# Editing a minibinder against the nucleoside triphosphatase YtkD

The target is YtkD from Bacillales: MHEFRDYYGHRVRLAFTADPFSPSPGHVWVICRYGGQWLLTDHPRRGLEFPGGKVEEGETAAEAAAREVMEETGGIVGRLEYIGQYEVEPDIVKNMYFADIAALVERGSYLETNGPVLLEELPDDIRADSRFSYLMKDDVLALSLLELRRRGWID

The starting design is an 81-residue minibinder: LKKLSKEELKRQIRQELFKVVHIAYRDFLKEIKKNYSPKEQKKLIKKFKKEMKDVFKEFGFEEDFDDFFEEADDFFGIGFR

The two are predicted to dock like this:
């Protein structure tokens, strides 16, 4: 169990276990790899971030994860792995996924975003990099990358 | 001291403005939830946003205003659109 403050100072609890906070998370967040690169989306106001969003009625969290990746990047998920869950007070709960992207298709619109951005490396200090969304600027990302490395899913 | 490009500086200012306004809105919502009816809360939220629109305009981020508060309302569970 990890506990820290997000970019806005909200309390966050995080665990790399099955449903530690809710069996029915309202949101998903997806760390995406494509061809040895990180696949992000470019939000016009927030900046660069991994895809994510609300779980809609009638879909599972895993289905929402794949849908959000397609909508925001054009990525077709090949392999999708649950890595954990985090809670942002007061009551937002998000499932975290790791996705290997099988194909990246060009879309006519990426709805709320400017579409995919591929990075070979993430900067050492994302918190200081104005290109990145506040959603990338807390310990959720840092701890998730360590966990993915510990599981052998990334180098 | 690292020099920021004009574009990097603008992005950094936007991020700091959004952070300050998000925190102010959170604290405002906590306070009005304690002290006012739901109907009164809607009125106070409209007034808060009206004043913040002027702030966004002064900093040159007026076109970000609607998206910012749509995201903030979603985060705080506010059904007012």
């Amino acid at each position: 169990m990890h506990e820290f403050r997000d970019y806005y100072g909200h309390r966050v609890r995080l665990a790399f276990t099955a449903d530690p906070f809710s069996p029915s998370p309202g949101h998903v967040w997806v760390i995406c790899r494509y061809g040895g690169q990180w696949l992000l989306t470019d939000h016009p106001r927030r900046g660069l971030e991994f895809p994510g969003g609300k779980v809609e009625e009638g879909e599972t969290a895993a289905e929402a994860a794949a849908r959000e990746v397609m909508e925001e990047t054009g990525g077709i998920v090949g392999r999708l792995e649950y890595i954990g869950q985090y809670e942002v007070e007061p009551d937002i709960v998000k499932n975290m996924y790791f996705a290997d992207i099988a194909a990246l298709v060009e879309r006519g619109s990426y709805l709320e975003t400017n579409g995919p951005v591929l990075l070979e490396e993430l900067p050492d200090d994302i918190r200081a990099d104005s290109r990145f969304s506040y959603l990338m600027k807390d310990d959720v990302l840092a701890l998730s990358l360590l966990e993915l490395r510990r599981r052998g899913w990334i180098d | 001291l690292k020099k920021l490009s004009k574009e990097e500086l603008k992005r950094q200012i936007r991020q700091e403005l959004f952070k300050v306004v998000h925190i102010a809105y959170r604290d405002f919502l906590k306070e009005i939830k304690k002290n006012y009816s739901p109907k009164e809360q809607k009125k106070l939220i409209k007034k808060f946003k009206k004043e913040m629109k002027d702030v966004f305009k002064e900093f040159g981020f007026e076109e970000d205003f609607d998206d910012f508060f749509e995201e903030a309302d979603d985060f705080f569970g506010i059904g007012f659109r």

The site is made largely of target loops, which carry Tyr7 and Tyr8, Arg45 and Arg46, and Ser130, Phe132 and Lys137. Strands contribute His10, His27, Lys54, Val88 and Ile92, and a helix adds Tyr134. The binder meets this surface with its first and third helices.

All structures and outcomes here are computed predictions, and none has been measured. Each variant is built on and compared with the parent sequence, meaning the best design up to that point.

## Q15N

With Q15N, the binder likely ranks far below the parent sequence. Gln15, on the first helix, hydrogen-bonds to the target's Lys137 and to the backbone of Ser130 and Phe132. Asparagine keeps the amide but is one methylene shorter, so it may fall short of these partners. The variant has no reliable pose in which to check, and we keep glutamine.

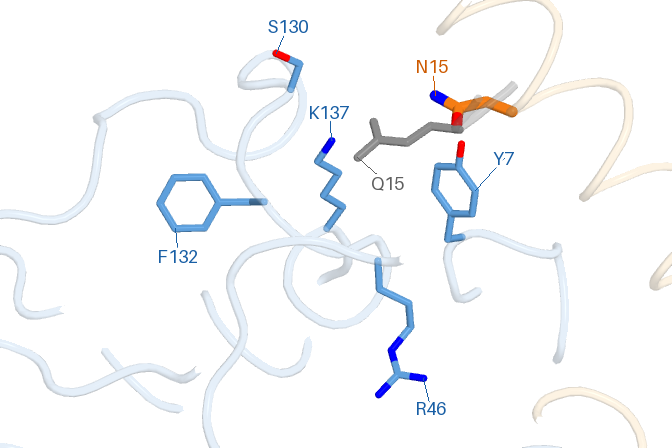
Q15N near the target's Ser130, Phe132 and Lys137, with the old side chain in gray, the new one in orange and target residues in blue. The close-ups each come from a single predicted structure, whose polar contacts are dashed; the text goes by what most predictions agree on, which may be fewer bonds.

## K50E and M52K

Carrying K50E and M52K, the binder is essentially unchanged in predicted binding. Both positions lie on the second helix and make no lasting contact with the target before or after, which probably explains the tolerance for new charges. The binder's Phe75 picks up a contact with the target's Pro90, but the parent sequence stays.

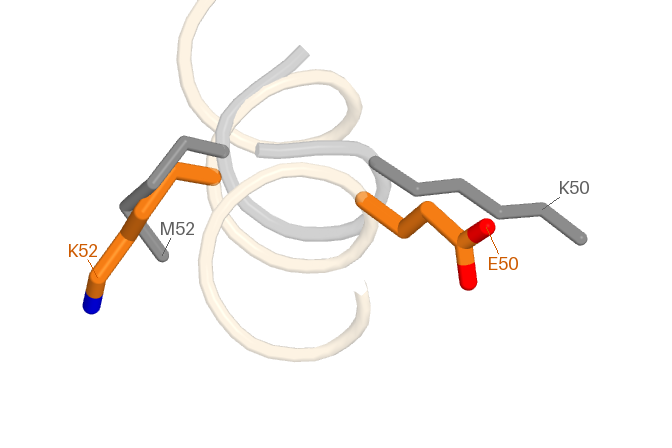
K50E and M52K, with no target residue close enough to draw.

## F75M

For F75M, the prediction is that binding holds steady. Phe75, on the third helix, rests against the target's His10, Val88 and Ile92. Methionine keeps Ile92 and trades the others for Tyr134. A flexible hydrophobic chain apparently serves about as well as the ring, and the edit is not adopted here.

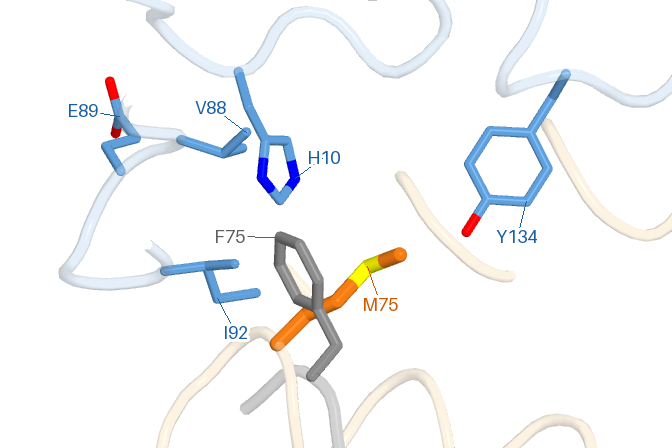
F75M among the target's His10, Val88, Ile92 and Tyr134.

## R11K and E71M

With R11K and E71M, the binder's modelled hold on the target loosens sharply, leaving no dependable pose. In the parent sequence, Arg11 on the first helix lies against the target's Ser130, while Glu71 on the third forms a salt bridge with Arg46 and a hydrogen bond with Tyr134. Lysine preserves the charge at 11, whereas methionine removes it at 71. That makes E71M the likelier culprit, though this pair cannot prove it. Both are dropped.

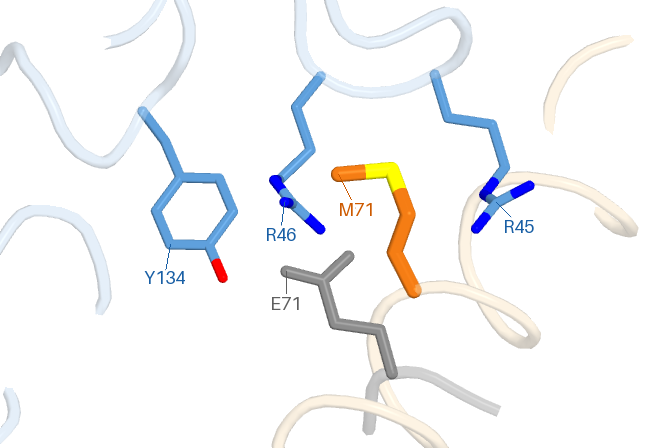
E71M beside the target's Arg45, Arg46 and Tyr134.

## E16Y and H22L

Consider E16Y with H22L, a first-helix pair predicted to worsen binding greatly. Glu16 only grazes the target's Tyr7, but His22 sits against Tyr8 and hydrogen-bonds to His10. Leucine cannot make that bond, and tyrosine adds bulk at 16. With no convincing pose, either could be responsible, and neither is kept.

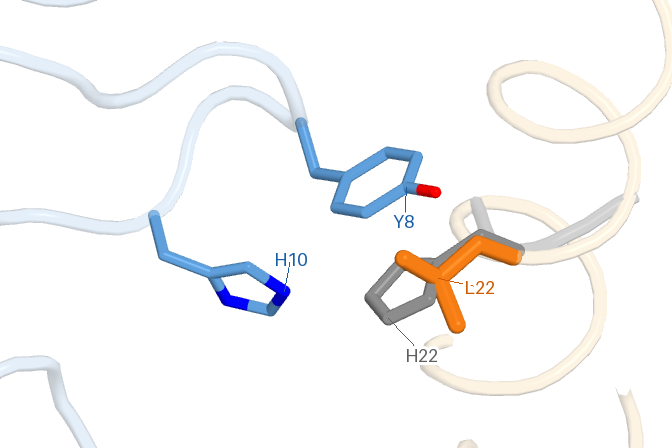
H22L near the target's Tyr8 and His10, with the variant laid onto the parent's pose.

## F18E

With F18E, the binder likely ranks far above the parent sequence. Phe18, on the first helix, only brushes the target's Tyr8 and Arg45. Glutamate forms a salt bridge with Arg45, and the binder's Arg14 gains a hydrogen bond to the backbone of that same residue.

The binder's Gln15 gives up its bonds to the target's Phe132 and Lys137, but replacing an underused ring with a complementary charge seems to more than compensate. This variant becomes the parent sequence.

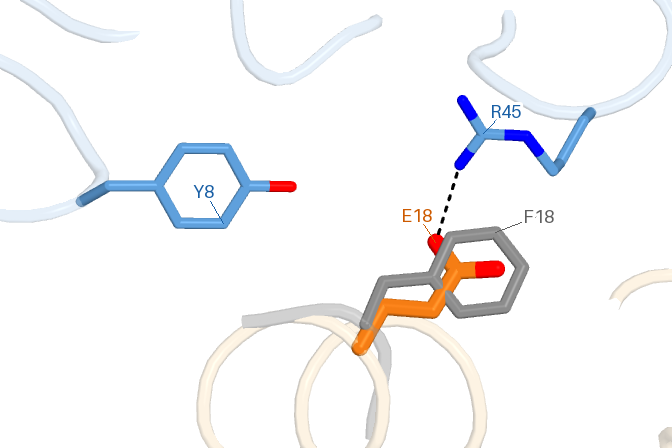
F18E beside the target's Tyr8 and Arg45.

## E18L and D64E

Carrying E18L and D64E, the binder is severely impaired in predicted binding and finds no reliable pose. Leucine cannot form the salt bridge from position 18 to the target's Arg45. Asp64, on the binder's third helix, also lies against Arg45, and glutamate lengthens it without changing its charge. The lost bridge is a plausible cause, although the effects are not separated. The parent sequence stands.

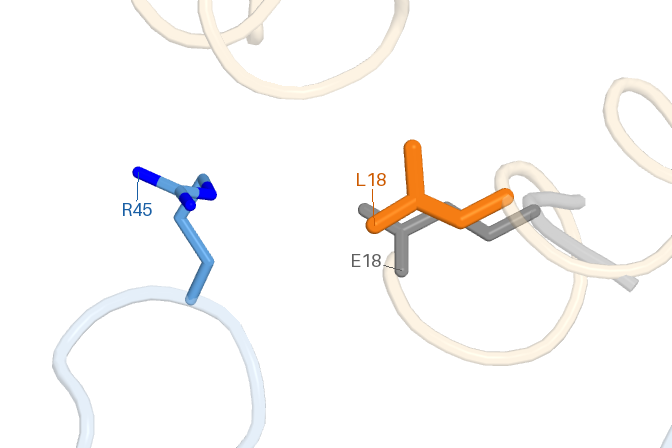
E18L next to the target's Arg45.

## E8D and E71Q

For E8D with E71Q, the prediction is that binding deteriorates badly, again without a trustworthy pose. The binder's Glu8 makes only glancing contact with the target's Ser130. Its Glu71 now bridges both Arg45 and Arg46, besides hydrogen-bonding and packing with Tyr134. Glutamine has nearly the same shape but no charge, so I suspect the missing salt bridges, without being able to exclude E8D. We keep neither.

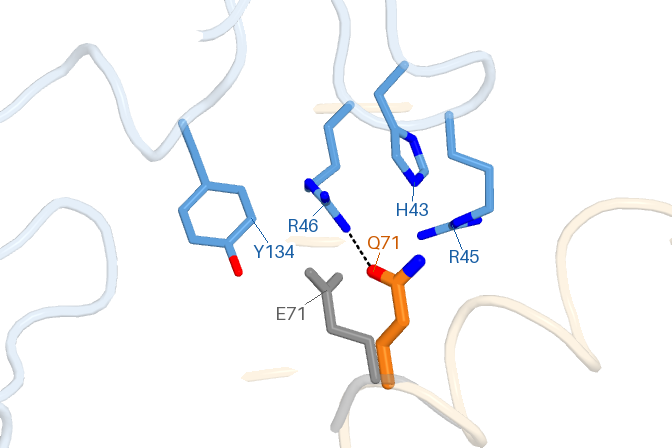
E71Q among the target's His43, Arg45, Arg46 and Tyr134.

## E18H and D64S

With E18H and D64S, the predicted hold on the target loosens greatly, and no pose is well defined. Both of the original binder residues are acids touching the target's Arg45. Histidine and serine are polar, but neither supplies negative charge, which may be what this arginine needs nearby. The blame cannot be divided, and the pair is discarded.

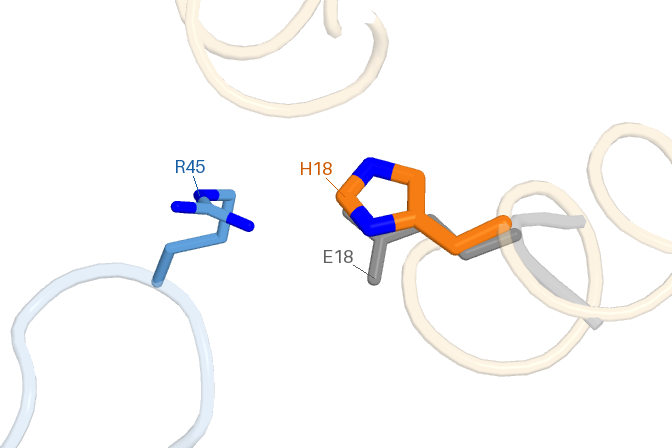
E18H next to the target's Arg45.

## E18K

Consider E18K, which is expected to worsen binding greatly. The salt bridge to the target's Arg45 disappears, and the lysine merely skims Tyr8. The pose shifts: the binder's His22, Ile23 and Arg26 gain contacts with the target's His10, while Arg11 and Gln15 lose hydrogen bonds to Ser130, and Arg14 loses its bond to Arg45.

Charge repulsion plausibly adds to the cost of the lost bridge. Since this edit comes alone, it makes a direct case for retaining Glu18.

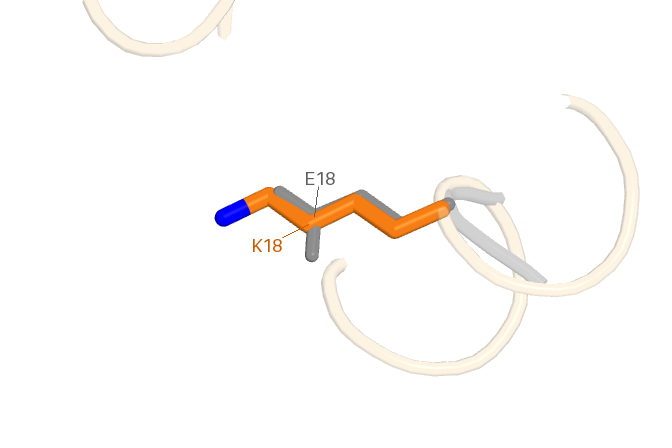
E18K with the parent binder laid onto the variant's pose, and no target residue close enough to draw.

## E71W and F75Y

With E71W and F75Y, the binder likely ranks far below the parent sequence, and it cannot be placed with confidence. Tryptophan puts a bulky neutral ring where Glu71 pairs with the target's Arg45 and Arg46. Tyrosine adds a hydroxyl where Phe75 meets the target's His10, Val88 and Ile92. Lost charge and crowding could both contribute, and neither edit goes forward.

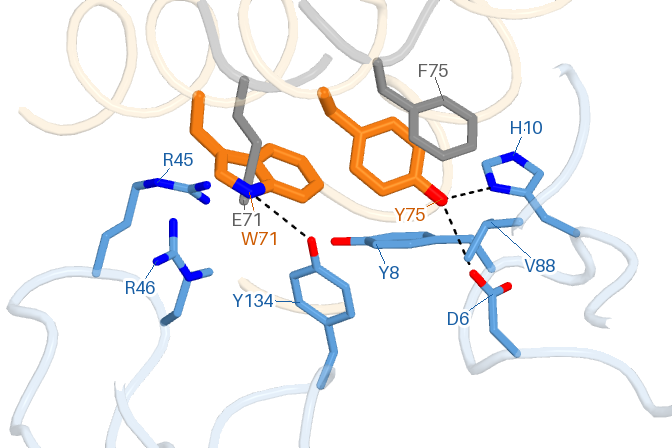
E71W and F75Y near the target's His10, Arg45, Arg46, Val88 and Tyr134.

## D64Y and F75M

Carrying D64Y and F75M, the binder is clearly improved in predicted binding. Tyr64 lies against the target's Arg45, as the aspartate does, but offers an aromatic face of the kind arginine often stacks on. Met75 again exchanges the target's His10 and Val88 for Tyr134 while keeping Ile92.

F75M alone makes little difference in the starting design, which hints that the tyrosine matters. However, D64Y is never tested alone, and the background now includes Glu18. Both edits enter the parent sequence.

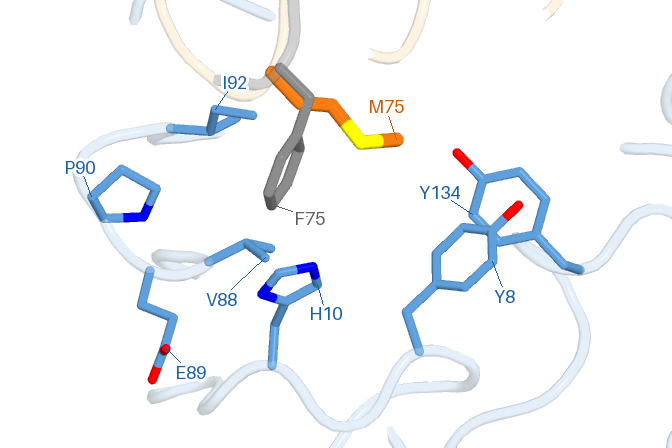
F75M among the target's His10, Val88, Ile92 and Tyr134.

## Q15N in the Glu18, Tyr64, Met75 background

For Q15N in this background, the prediction is that binding deteriorates, plainly but less drastically than before. Gln15 packs against the target's Ser130 and hydrogen-bonds to its backbone. Asn15 only grazes Tyr7, Ser130 and Lys137, and the binder's Arg11 also loses a hydrogen bond to Ser130. This supports the idea that asparagine lacks the reach, so glutamine stays.

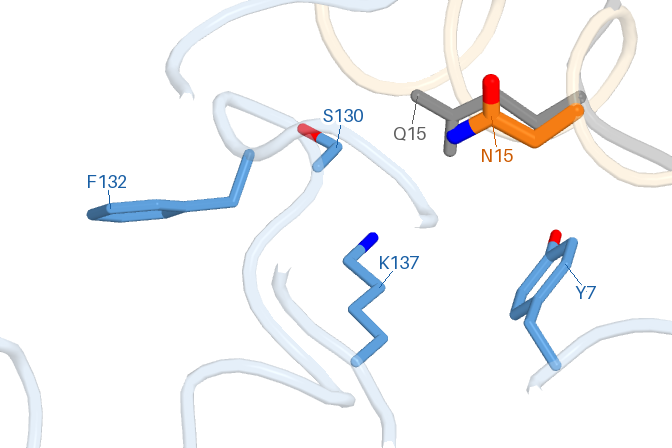
Q15N near the target's Tyr7, Ser130, Phe132 and Lys137.

## R14Q

With R14Q, the modelled hold on the target is about the same. Glutamine preserves the hydrogen bond from this first-helix position to the backbone of the target's Arg45, suggesting that a neutral donor suffices. The binder's Arg11 loses a hydrogen bond to the target's Ser130 at no evident cost. The parent sequence keeps Arg14.

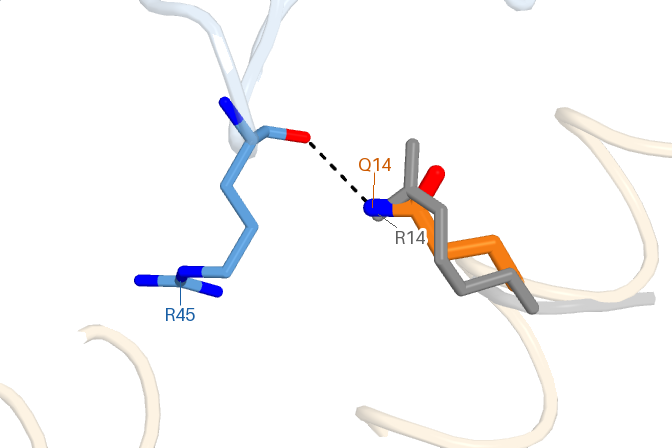
R14Q beside the target's Arg45.

## E71L

Consider E71L, which is predicted to worsen binding drastically and leaves no credible pose. Leucine suits a helix, but it can neither pair with the target's Arg45 and Arg46 nor hydrogen-bond to Tyr134. This isolates position 71, and the need for a carboxylate would also account for the variants with methionine, glutamine and tryptophan there. Glu71 stays.

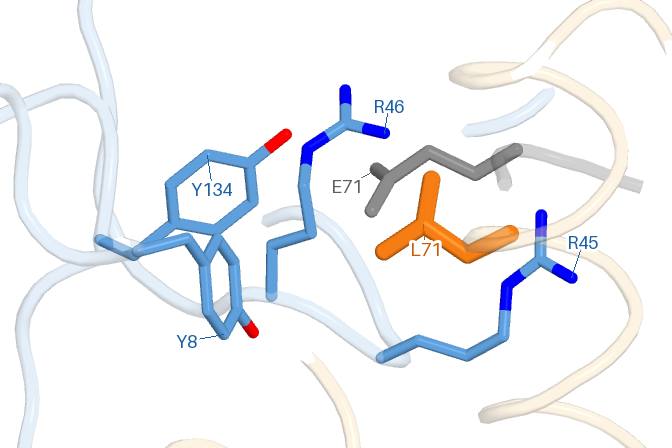
E71L among the target's Tyr8, Arg45, Arg46 and Tyr134.

## D74E

With D74E, the binder likely ranks alongside the parent sequence. Asp74, on the third helix, forms a salt bridge with the target's Lys54. The longer glutamate keeps the bridge, packs against the lysine and reaches His27 with a hydrogen bond. These additions bring no clear predicted gain, perhaps offset by the greater flexibility, and the edit is not adopted.

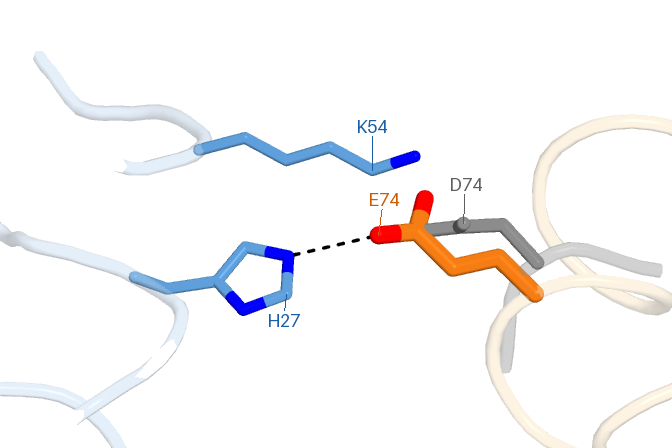
D74E beside the target's His27 and Lys54.

## H22Y

Carrying H22Y, the binder is effectively unchanged in predicted binding. Like histidine, tyrosine rests on the target's Tyr8 and hydrogen-bonds to His10, and it also packs against His10. The binder's Met75 meanwhile swaps its contact with the target's Tyr134 for His10. Either polar ring seems to do the job, and His22 remains.

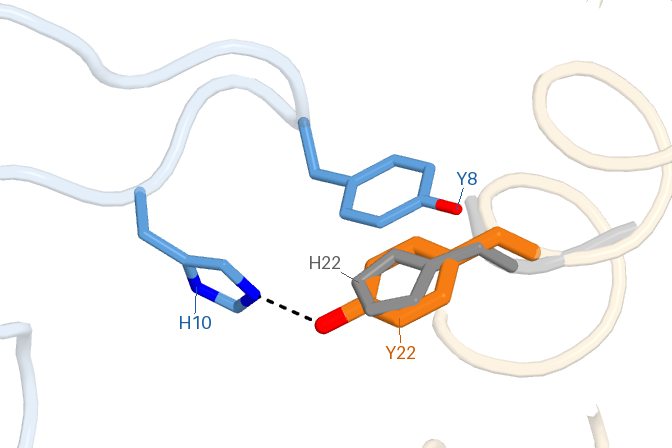
H22Y beside the target's Tyr8 and His10.

## E16K and V55L

For E16K with V55L, the prediction is that binding holds steady. Neither position 16 on the first helix nor 55 on the second engages the target consistently, before or after. The binder's Lys19 gains a hydrogen bond to the backbone of the target's Tyr7, without apparent benefit. The parent sequence is retained.

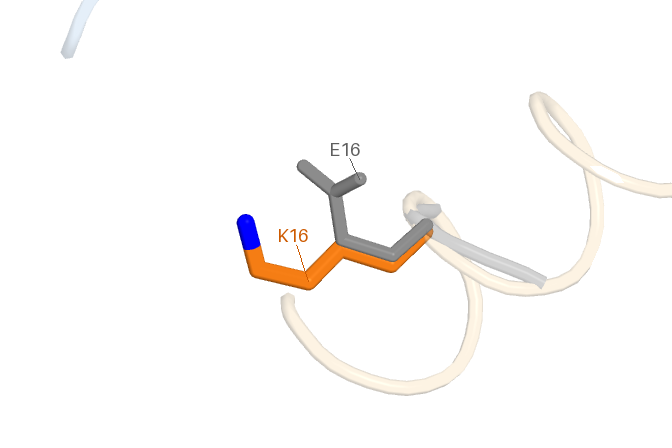
E16K, with no target residue close enough to draw.

## The resulting design: F18E, D64Y and F75M

The best design carries F18E, D64Y and F75M: LKKLSKEELKRQIRQELEKVVHIAYRDFLKEIKKNYSPKEQKKLIKKFKKEMKDVFKEFGFEEYFDDFFEEADDMFGIGFR

It is predicted to bind far better than the starting design, with a confidently modelled interface.

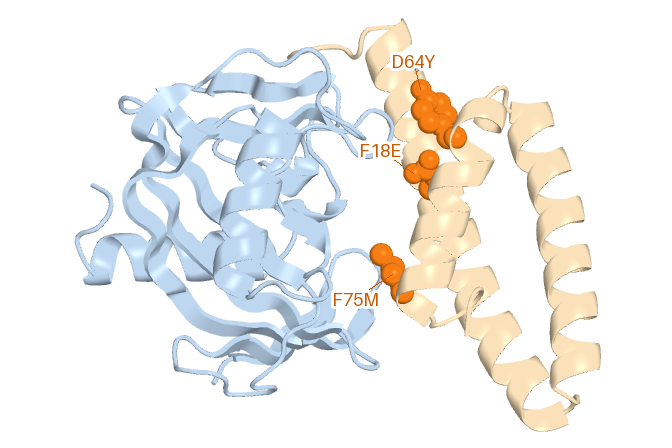
The whole final complex, with the target in pale blue, the binder in pale orange and side chains that differ from the start as orange spheres.

## What YtkD wants from a binder

Above all, the predictions favor acids facing the target's Arg45 and Arg46. The binder's Glu18 pairs with Arg45, and Glu71 engages both arginines and Tyr134. Asp67, never varied, also bridges to Arg45, while Phe68 and Tyr64 pack against it. The support for Tyr64 comes only in combination with Met75.

On the first helix, the models prefer glutamine at 15, long enough to reach the backbone of the target's Ser130. Position 14 accepts arginine or glutamine as a donor to the Arg45 backbone, and 22 accepts histidine or tyrosine against Tyr8 and His10. On the third helix, either acid at 74 suits the target's Lys54, and phenylalanine or methionine at 75 covers Ile92.

The predictions argue against neutral residues at 71, against removing or reversing the charge at 18, and against shortening 15. Edits away from the interface make little predicted difference, and extra contacts at its edge do not necessarily help.